Biochemist: What is the starting design, and how does it sit?

Structural biologist: It is a nanobody against an ABM domain-containing protein. All structures and binding effects here are computed, not measured.

Biochemist: The target sequence is MAKTSVTYVVSFEIRPGQEARFRAALDPVLDAMRDEDSFVSSALGRDAANENRFLLHETWSDEDDVTNVQLKRPYRDAMNAALDEILARPREVTVWRPLRSDG

The starting nanobody, numbered sequentially rather than by an antibody scheme, is EVQLVESGGGLVQAGGSLRLSCAASGFTSSKRVTYWYRQAPGKEREWVAAILSNGRTYYADSVKGRFTISRDNSKNTVYLQMNSLKPEDTAVYYCNVVEFPNKYRVDNYWGQGTQVTVSS

Co-folded model of the target and the binder:
Amino acid sequence: MAKTSVTYVVSFEIRPGQEARFRAALDPVLDAMRDEDSFVSSALGRDAANENRFLLHETWSDEDDVTNVQLKRPYRDAMNAALDEILARPREVTVWRPLRSDG
Amino acid sequence: EVQLVESGGGLVQAGGSLRLSCAASGFTSSKRVTYWYRQAPGKEREWVAAILSNGRTYYADSVKGRFTISRDNSKNTVYLQMNSLKPEDTAVYYCNVVEFPNKYRVDNYWGQGTQVTVSS
């Protein structure tokens, strides 16, 4: 089966004062993701106009791997549990076809 | 077998200092994140601080500037240095270690807790 590249754009809104905990929960997952065969890149940003909003842009070379394997990785479990307490609302995810990436 | 042993708790007057230790043995990977949590009577458990595998640290706002988390790899021990203690810091403090031996497995360990009591 041919692999399909995918970019996920994940928007987080956290409860006020929770950025340190958010980062403590998320960063270990971002670190572990770098070692995955289908991982291409990630970038995390804070909204310049809203200190409680964050955007994660992540690109993978195999969409089926993300759906069937990556989202089920055990190293995401601690983060997912912590996010139940940290997020002001459920994260939003949009799905994109990567066309160009420089860097 | 993995074992976590917390120590360093006790009774201290407001403004004082304590250093908590979380000594660990039996881990098979250096890829670990250590968290400190605390729980006061009748309250929900509260996240306090974290130290990541790469040494990066994070702190809850309520303790930032007063508490410092650190790691001594030669002793397999994580410390929580607590300065300028306040009565509201009174709680049982727990260390929590999340180990990532490989991408297929995560192991989550908790210590027994150590009591910190800050009197005014």

Structural biologist: Binder residues V33, Y35, W47, L52 and Y58 cover a target helix from A20 to P28, with Y35 hydrogen-bonding to the A24 backbone and Y58 to D27. The binder's K31, R56 and K103 form salt bridges with the target's D35, D27 and E36, respectively. From CDR3, F100 rests on target Y75 and V106 on P74.

Biochemist: What do L52N and Y58I do in CDR2?

Structural biologist: The mutant is far inferior by the score. L52 originally lies against target D27 and P28, while Y58 covers A20, R23 and A24. No reliable pose emerges, so neither replacement can be singled out.

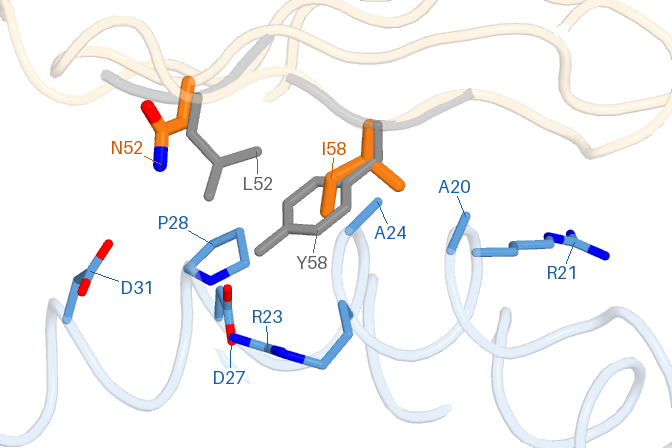
L52N and Y58I, overlaid on the earlier pose near target A20, R23, A24, D27 and P28, with old side chains gray, new ones orange and target residues blue. Each close-up shows one of several predicted models, with close polar atoms joined by dashes; the discussion ignores those that don't recur across predictions.

Biochemist: And Y104T with V106W in CDR3?

Structural biologist: By the score, that pair is inferior. Position 104 still only grazes target R73 and P74. W106 extends the valine's P74 contact to Y75 and D77 and adds hydrogen bonds, and binder K103 gains contacts too, so the contacts don't explain the decline.

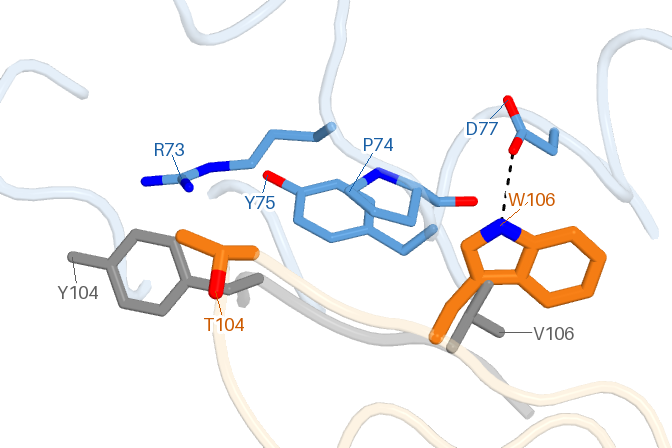
Y104T and V106W with target R73, P74, Y75 and D77.

Biochemist: What about K103W alone?

Structural biologist: It is far inferior by the score. Tryptophan still leans on target R73 and makes a backbone hydrogen bond to it, but the E36 salt bridge disappears. Lysine's charge may matter, despite the positive R73 nearby.

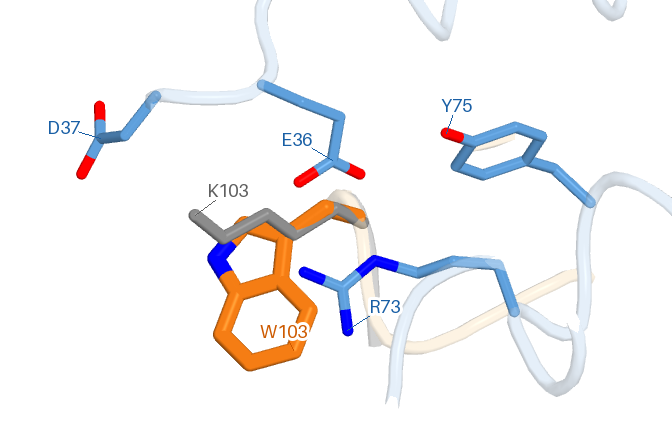
K103W beside target E36, D37, R73 and Y75.

Biochemist: How does Y104E fare?

Structural biologist: It is superior by the score and becomes the working design. Glutamate, like tyrosine, only brushes target R73 and P74, while binder K103 now also packs against E36. The benefit may be indirect, through the loop's positioning.

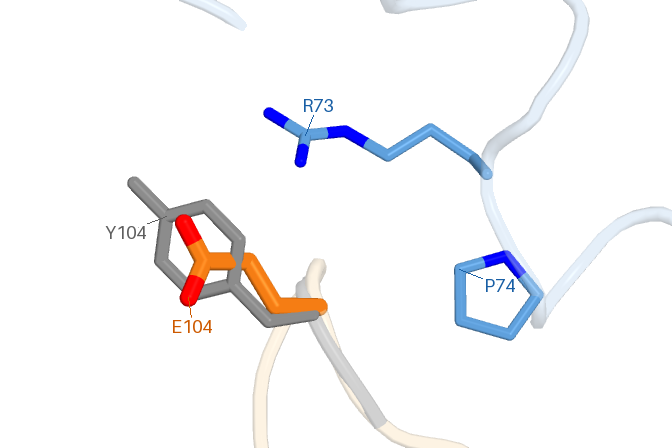
Y104E near target R73 and P74.

Biochemist: Suppose K103Q is combined with V106W.

Structural biologist: The score rates that inferior to the working design. Glutamine trades the salt bridge with target E36 for a hydrogen bond to the D35 backbone, and W106 adds A78 to its P74 and Y75 contacts. The lost charge pairing could be responsible, but so could the tryptophan.

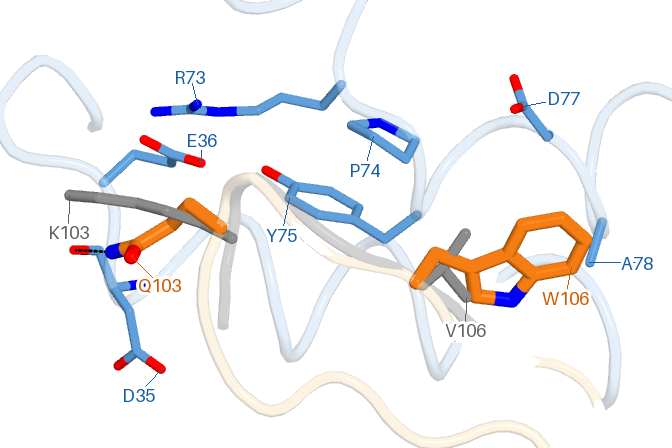
K103Q and V106W among target D35, E36, R73, P74, Y75 and A78.

Biochemist: What happens with L52V and K103R?

Structural biologist: This mutant is far inferior by the score. The shorter valine keeps target P28 but loses D27. Arginine preserves the E36 salt bridge, though it no longer packs against that residue. Keeping the charge is evidently not enough here, and either replacement could be costly.

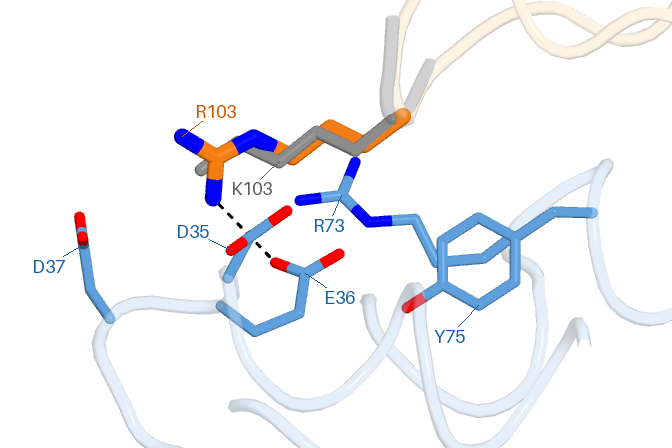
K103R with target D35, E36, D37, R73 and Y75.

Biochemist: And F100I with R105K?

Structural biologist: They leave the score about level and are not kept. Isoleucine rests on target Y75 as phenylalanine does, and position 105 stays at the fringe of P74. A nonaromatic hydrophobe appears adequate at 100.

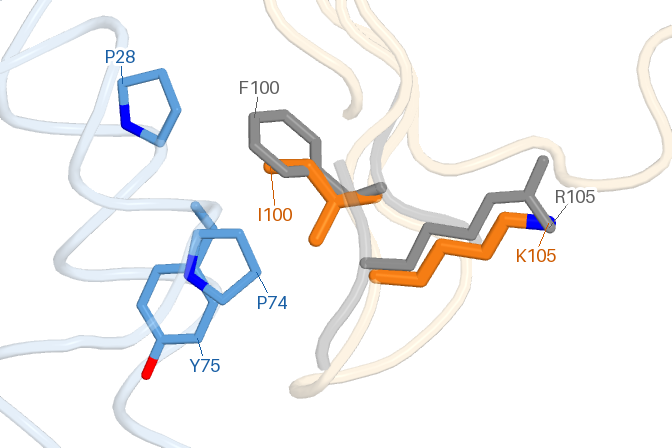
F100I and R105K near target P28, P74 and Y75.

Biochemist: What comes of Y59R and E104D?

Structural biologist: Together they are inferior by the score. Position 59, in CDR2, hardly reaches target A20 either way. D104 forms a salt bridge with R73 that glutamate lacks, so the contacts offer no reason for the setback.

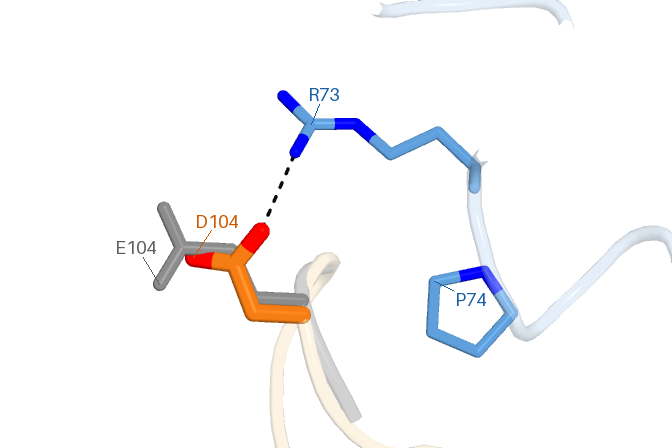
E104D beside target R73 and P74.

Biochemist: How about V98L with R105D in CDR3?

Structural biologist: By the score this mutant is superior, and both replacements join the working design. Leucine's extra length turns a glancing contact with target A78 into real packing, while D105, like arginine, only skims P74. The added nonpolar contact is a plausible cause, but the charge reversal may contribute.

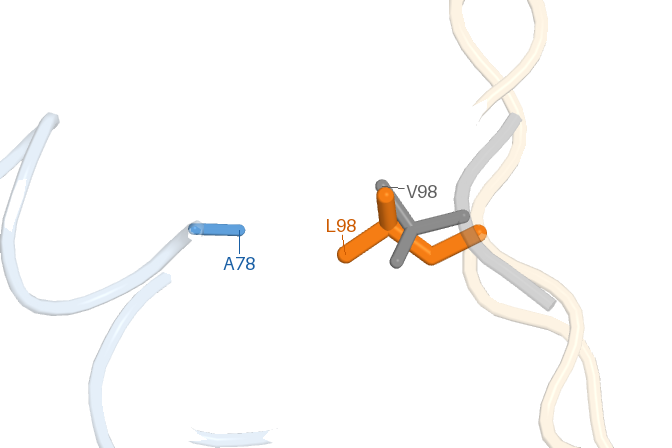
V98L next to target A78.

Biochemist: What if R56D and E104K reverse two charges?

Structural biologist: The score is essentially unchanged, so the working design stays. Position 56 exchanges one like-charged neighbor, target R23, for another, D27. K104 packs against R73 despite their shared charge, while binder K103 loses its charge clash with R73 and touches D35. These effects may offset each other.

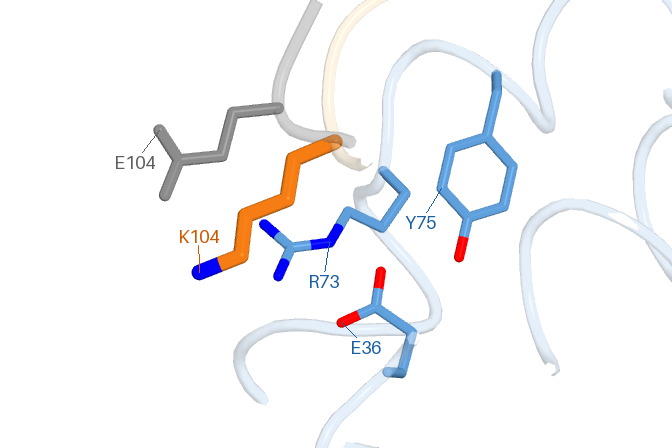
E104K with target E36, R73 and Y75.

Biochemist: What does Y58R do by itself?

Structural biologist: It is far inferior by the score. Tyrosine's packing on target A20, R23 and A24 and its hydrogen bond to D27 give way to no dependable pose. Arginine probably suits the alanine surface poorly and puts positive charge near R23.

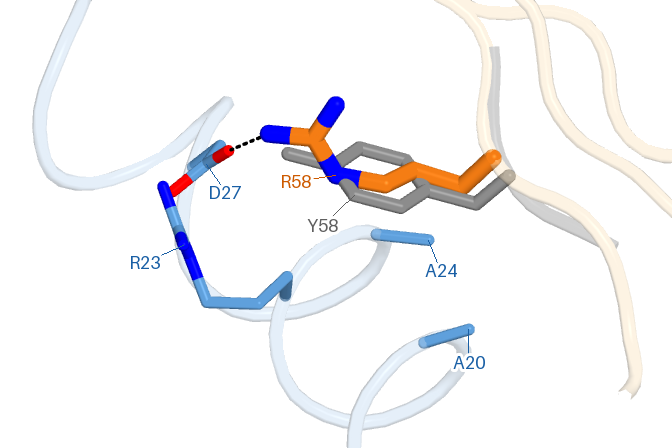
Y58R near target A20, R23, A24 and D27.

Biochemist: And Y58R together with V33F in CDR1?

Structural biologist: Again the mutant is far inferior by the score. Valine normally sits on target P28, but now the pose is uncertain. Y58R does that alone, so we learn little about phenylalanine.

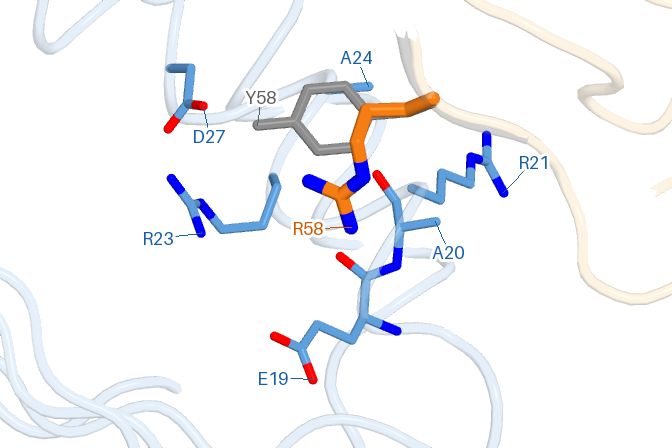
Y58R, overlaid on the earlier pose, with target A20, R21, R23, A24 and D27.

Biochemist: What about A50V with K103H?

Structural biologist: The score marks them as far inferior. Beforehand, A50 in CDR2 just reaches target A24 and K103 lies against R73; afterward, the binder cannot be placed with confidence. Valine might crowd the helix, or histidine might substitute poorly for the long, charged lysine.

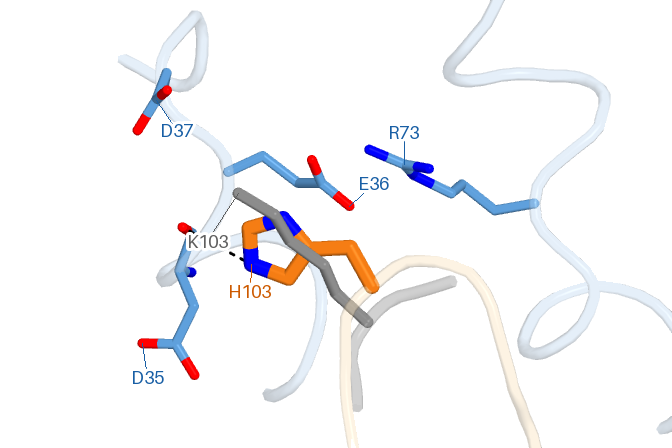
K103H near target D35, E36, D37 and R73.

Biochemist: How does Y58R do alongside Y59Q?

Structural biologist: That combination is far inferior by the score, with no trustworthy pose. Y59 has only a marginal contact with target A20 to lose, so removing Y58 from the helix is probably explanation enough.

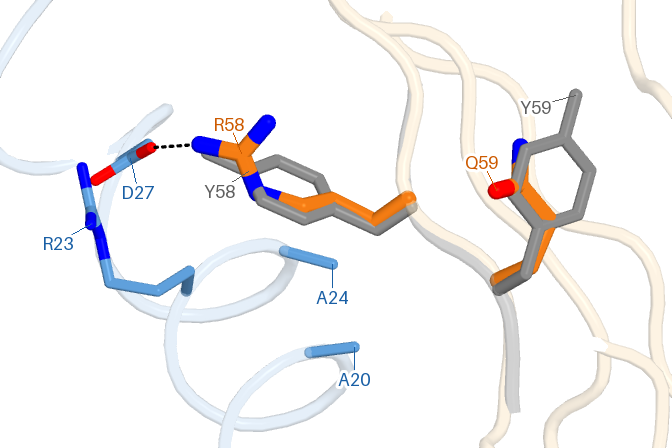
Y58R and Y59Q with target A20, R23, A24 and D27.

Biochemist: And S53A in CDR2?

Structural biologist: It is comparable by the score and is not adopted. Neither side chain touches the target consistently, so the hydroxyl seems dispensable.

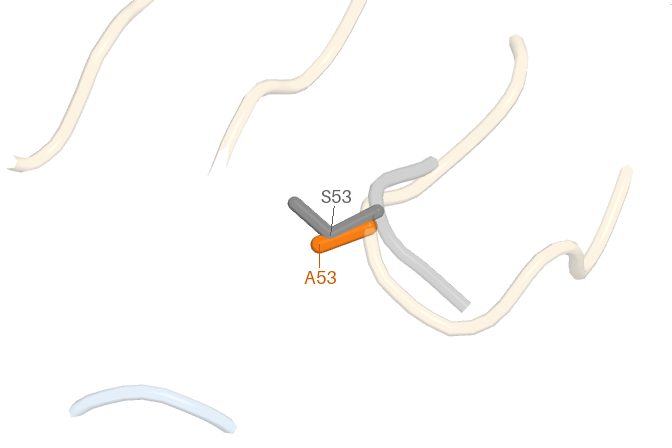
S53A, with no target residue close enough to draw.

Biochemist: What follows from R32I in CDR1 and D107G in CDR3?

Structural biologist: The pair is superior by the score and enters the working design. Neither position has a lasting target contact before or after, but binder F100 now reaches target P28 as well as Y75. The loops may settle differently, though neither replacement can be credited alone.

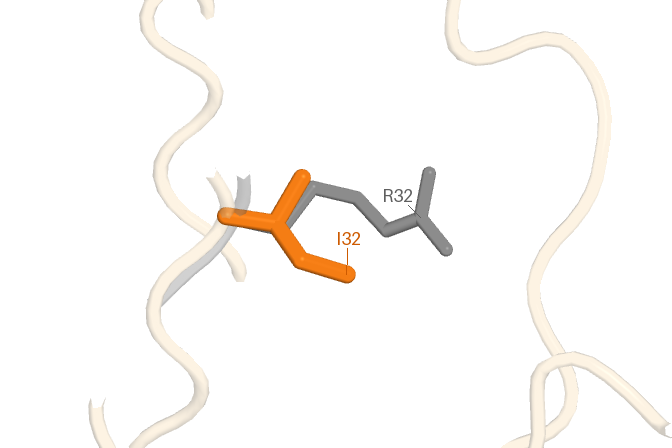
R32I, with no target residue within drawing range.

Biochemist: Does Y59I change anything?

Structural biologist: It roughly ties with the working design by the score and is left out. Both residues scarcely meet target A20, which suggests this ring contributes little.

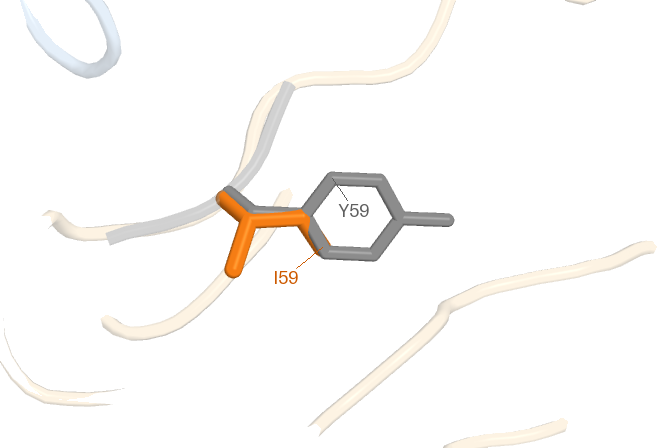
Y59I, with no target residue near enough to show.

Biochemist: What about V33L with F100D?

Structural biologist: By the score, they are far inferior. L33 keeps valine's contact with target P28, but D100 loses both P28 and Y75. Binder V106 picks up Y75, yet K31 and R56 lose their salt bridges and L52 leaves D27. A carboxylate probably suits those rings badly, although the larger leucine could also disturb the fit.

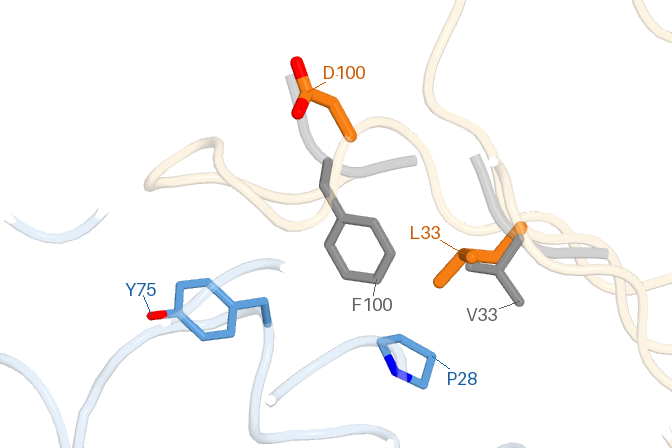
V33L and F100D with target P28 and Y75.

Biochemist: And R56Q with Y58L?

Structural biologist: This mutant is inferior by the score. Glutamine gives up the salt bridge to target D27. Leucine still covers A20, R23 and A24 but cannot make tyrosine's hydrogen bonds to R23 and D27, and binder L52 slips off P28. Nonpolar coverage may hold the pose without replacing those polar links.

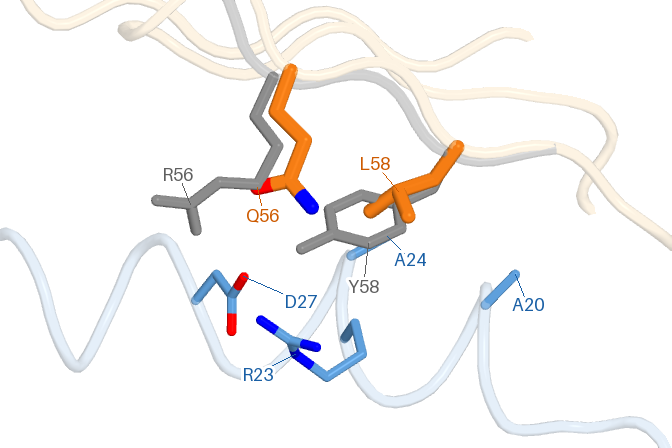
R56Q and Y58L beside target A20, R23, A24 and D27.

Biochemist: Which design is best overall?

Structural biologist: The one carrying R32I, V98L, Y104E, R105D and D107G. It is far superior to the start by the score, with a confidently predicted interface.

Its sequence is EVQLVESGGGLVQAGGSLRLSCAASGFTSSKIVTYWYRQAPGKEREWVAAILSNGRTYYADSVKGRFTISRDNSKNTVYLQMNSLKPEDTAVYYCNVLEFPNKEDVGNYWGQGTQVTVSS

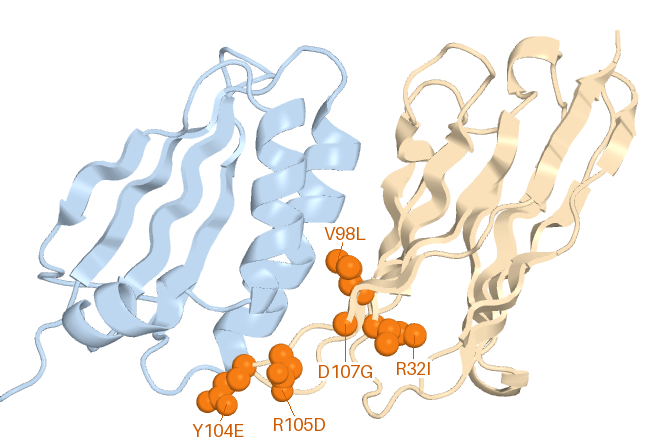
The final complex, with the target pale blue, the binder pale orange and side chains that differ from the start as orange spheres.

Biochemist: So what does this target want from a binder?

Structural biologist: The predictions favor covering its A20 to P28 helix with the binder's aromatic Y35, W47 and Y58 and aliphatic V33 and L52. Tyrosine at 58 stands out, offering both a ring for packing and a hydroxyl for hydrogen bonds. In CDR3, they favor hydrophobic side chains: L98 on target A78, F100 across P28 and Y75, and the small V106 on P74.

Around that core, binder K31 and R56 pair with target D35 and D27. Lysine is preferred at 103, against target E36 and R73, even though its salt bridge is absent from the final model. Glutamate improves on tyrosine at 104, while 53 and 59 tolerate alanine and isoleucine.

The clearest things to avoid are arginine at 58 and tryptophan at 103. Aspartate at 100, shorter residues at 52 and tryptophan at 106 also look unfavorable, though each appears only in combination. An extra hydrogen bond or salt bridge does not by itself promise stronger predicted binding.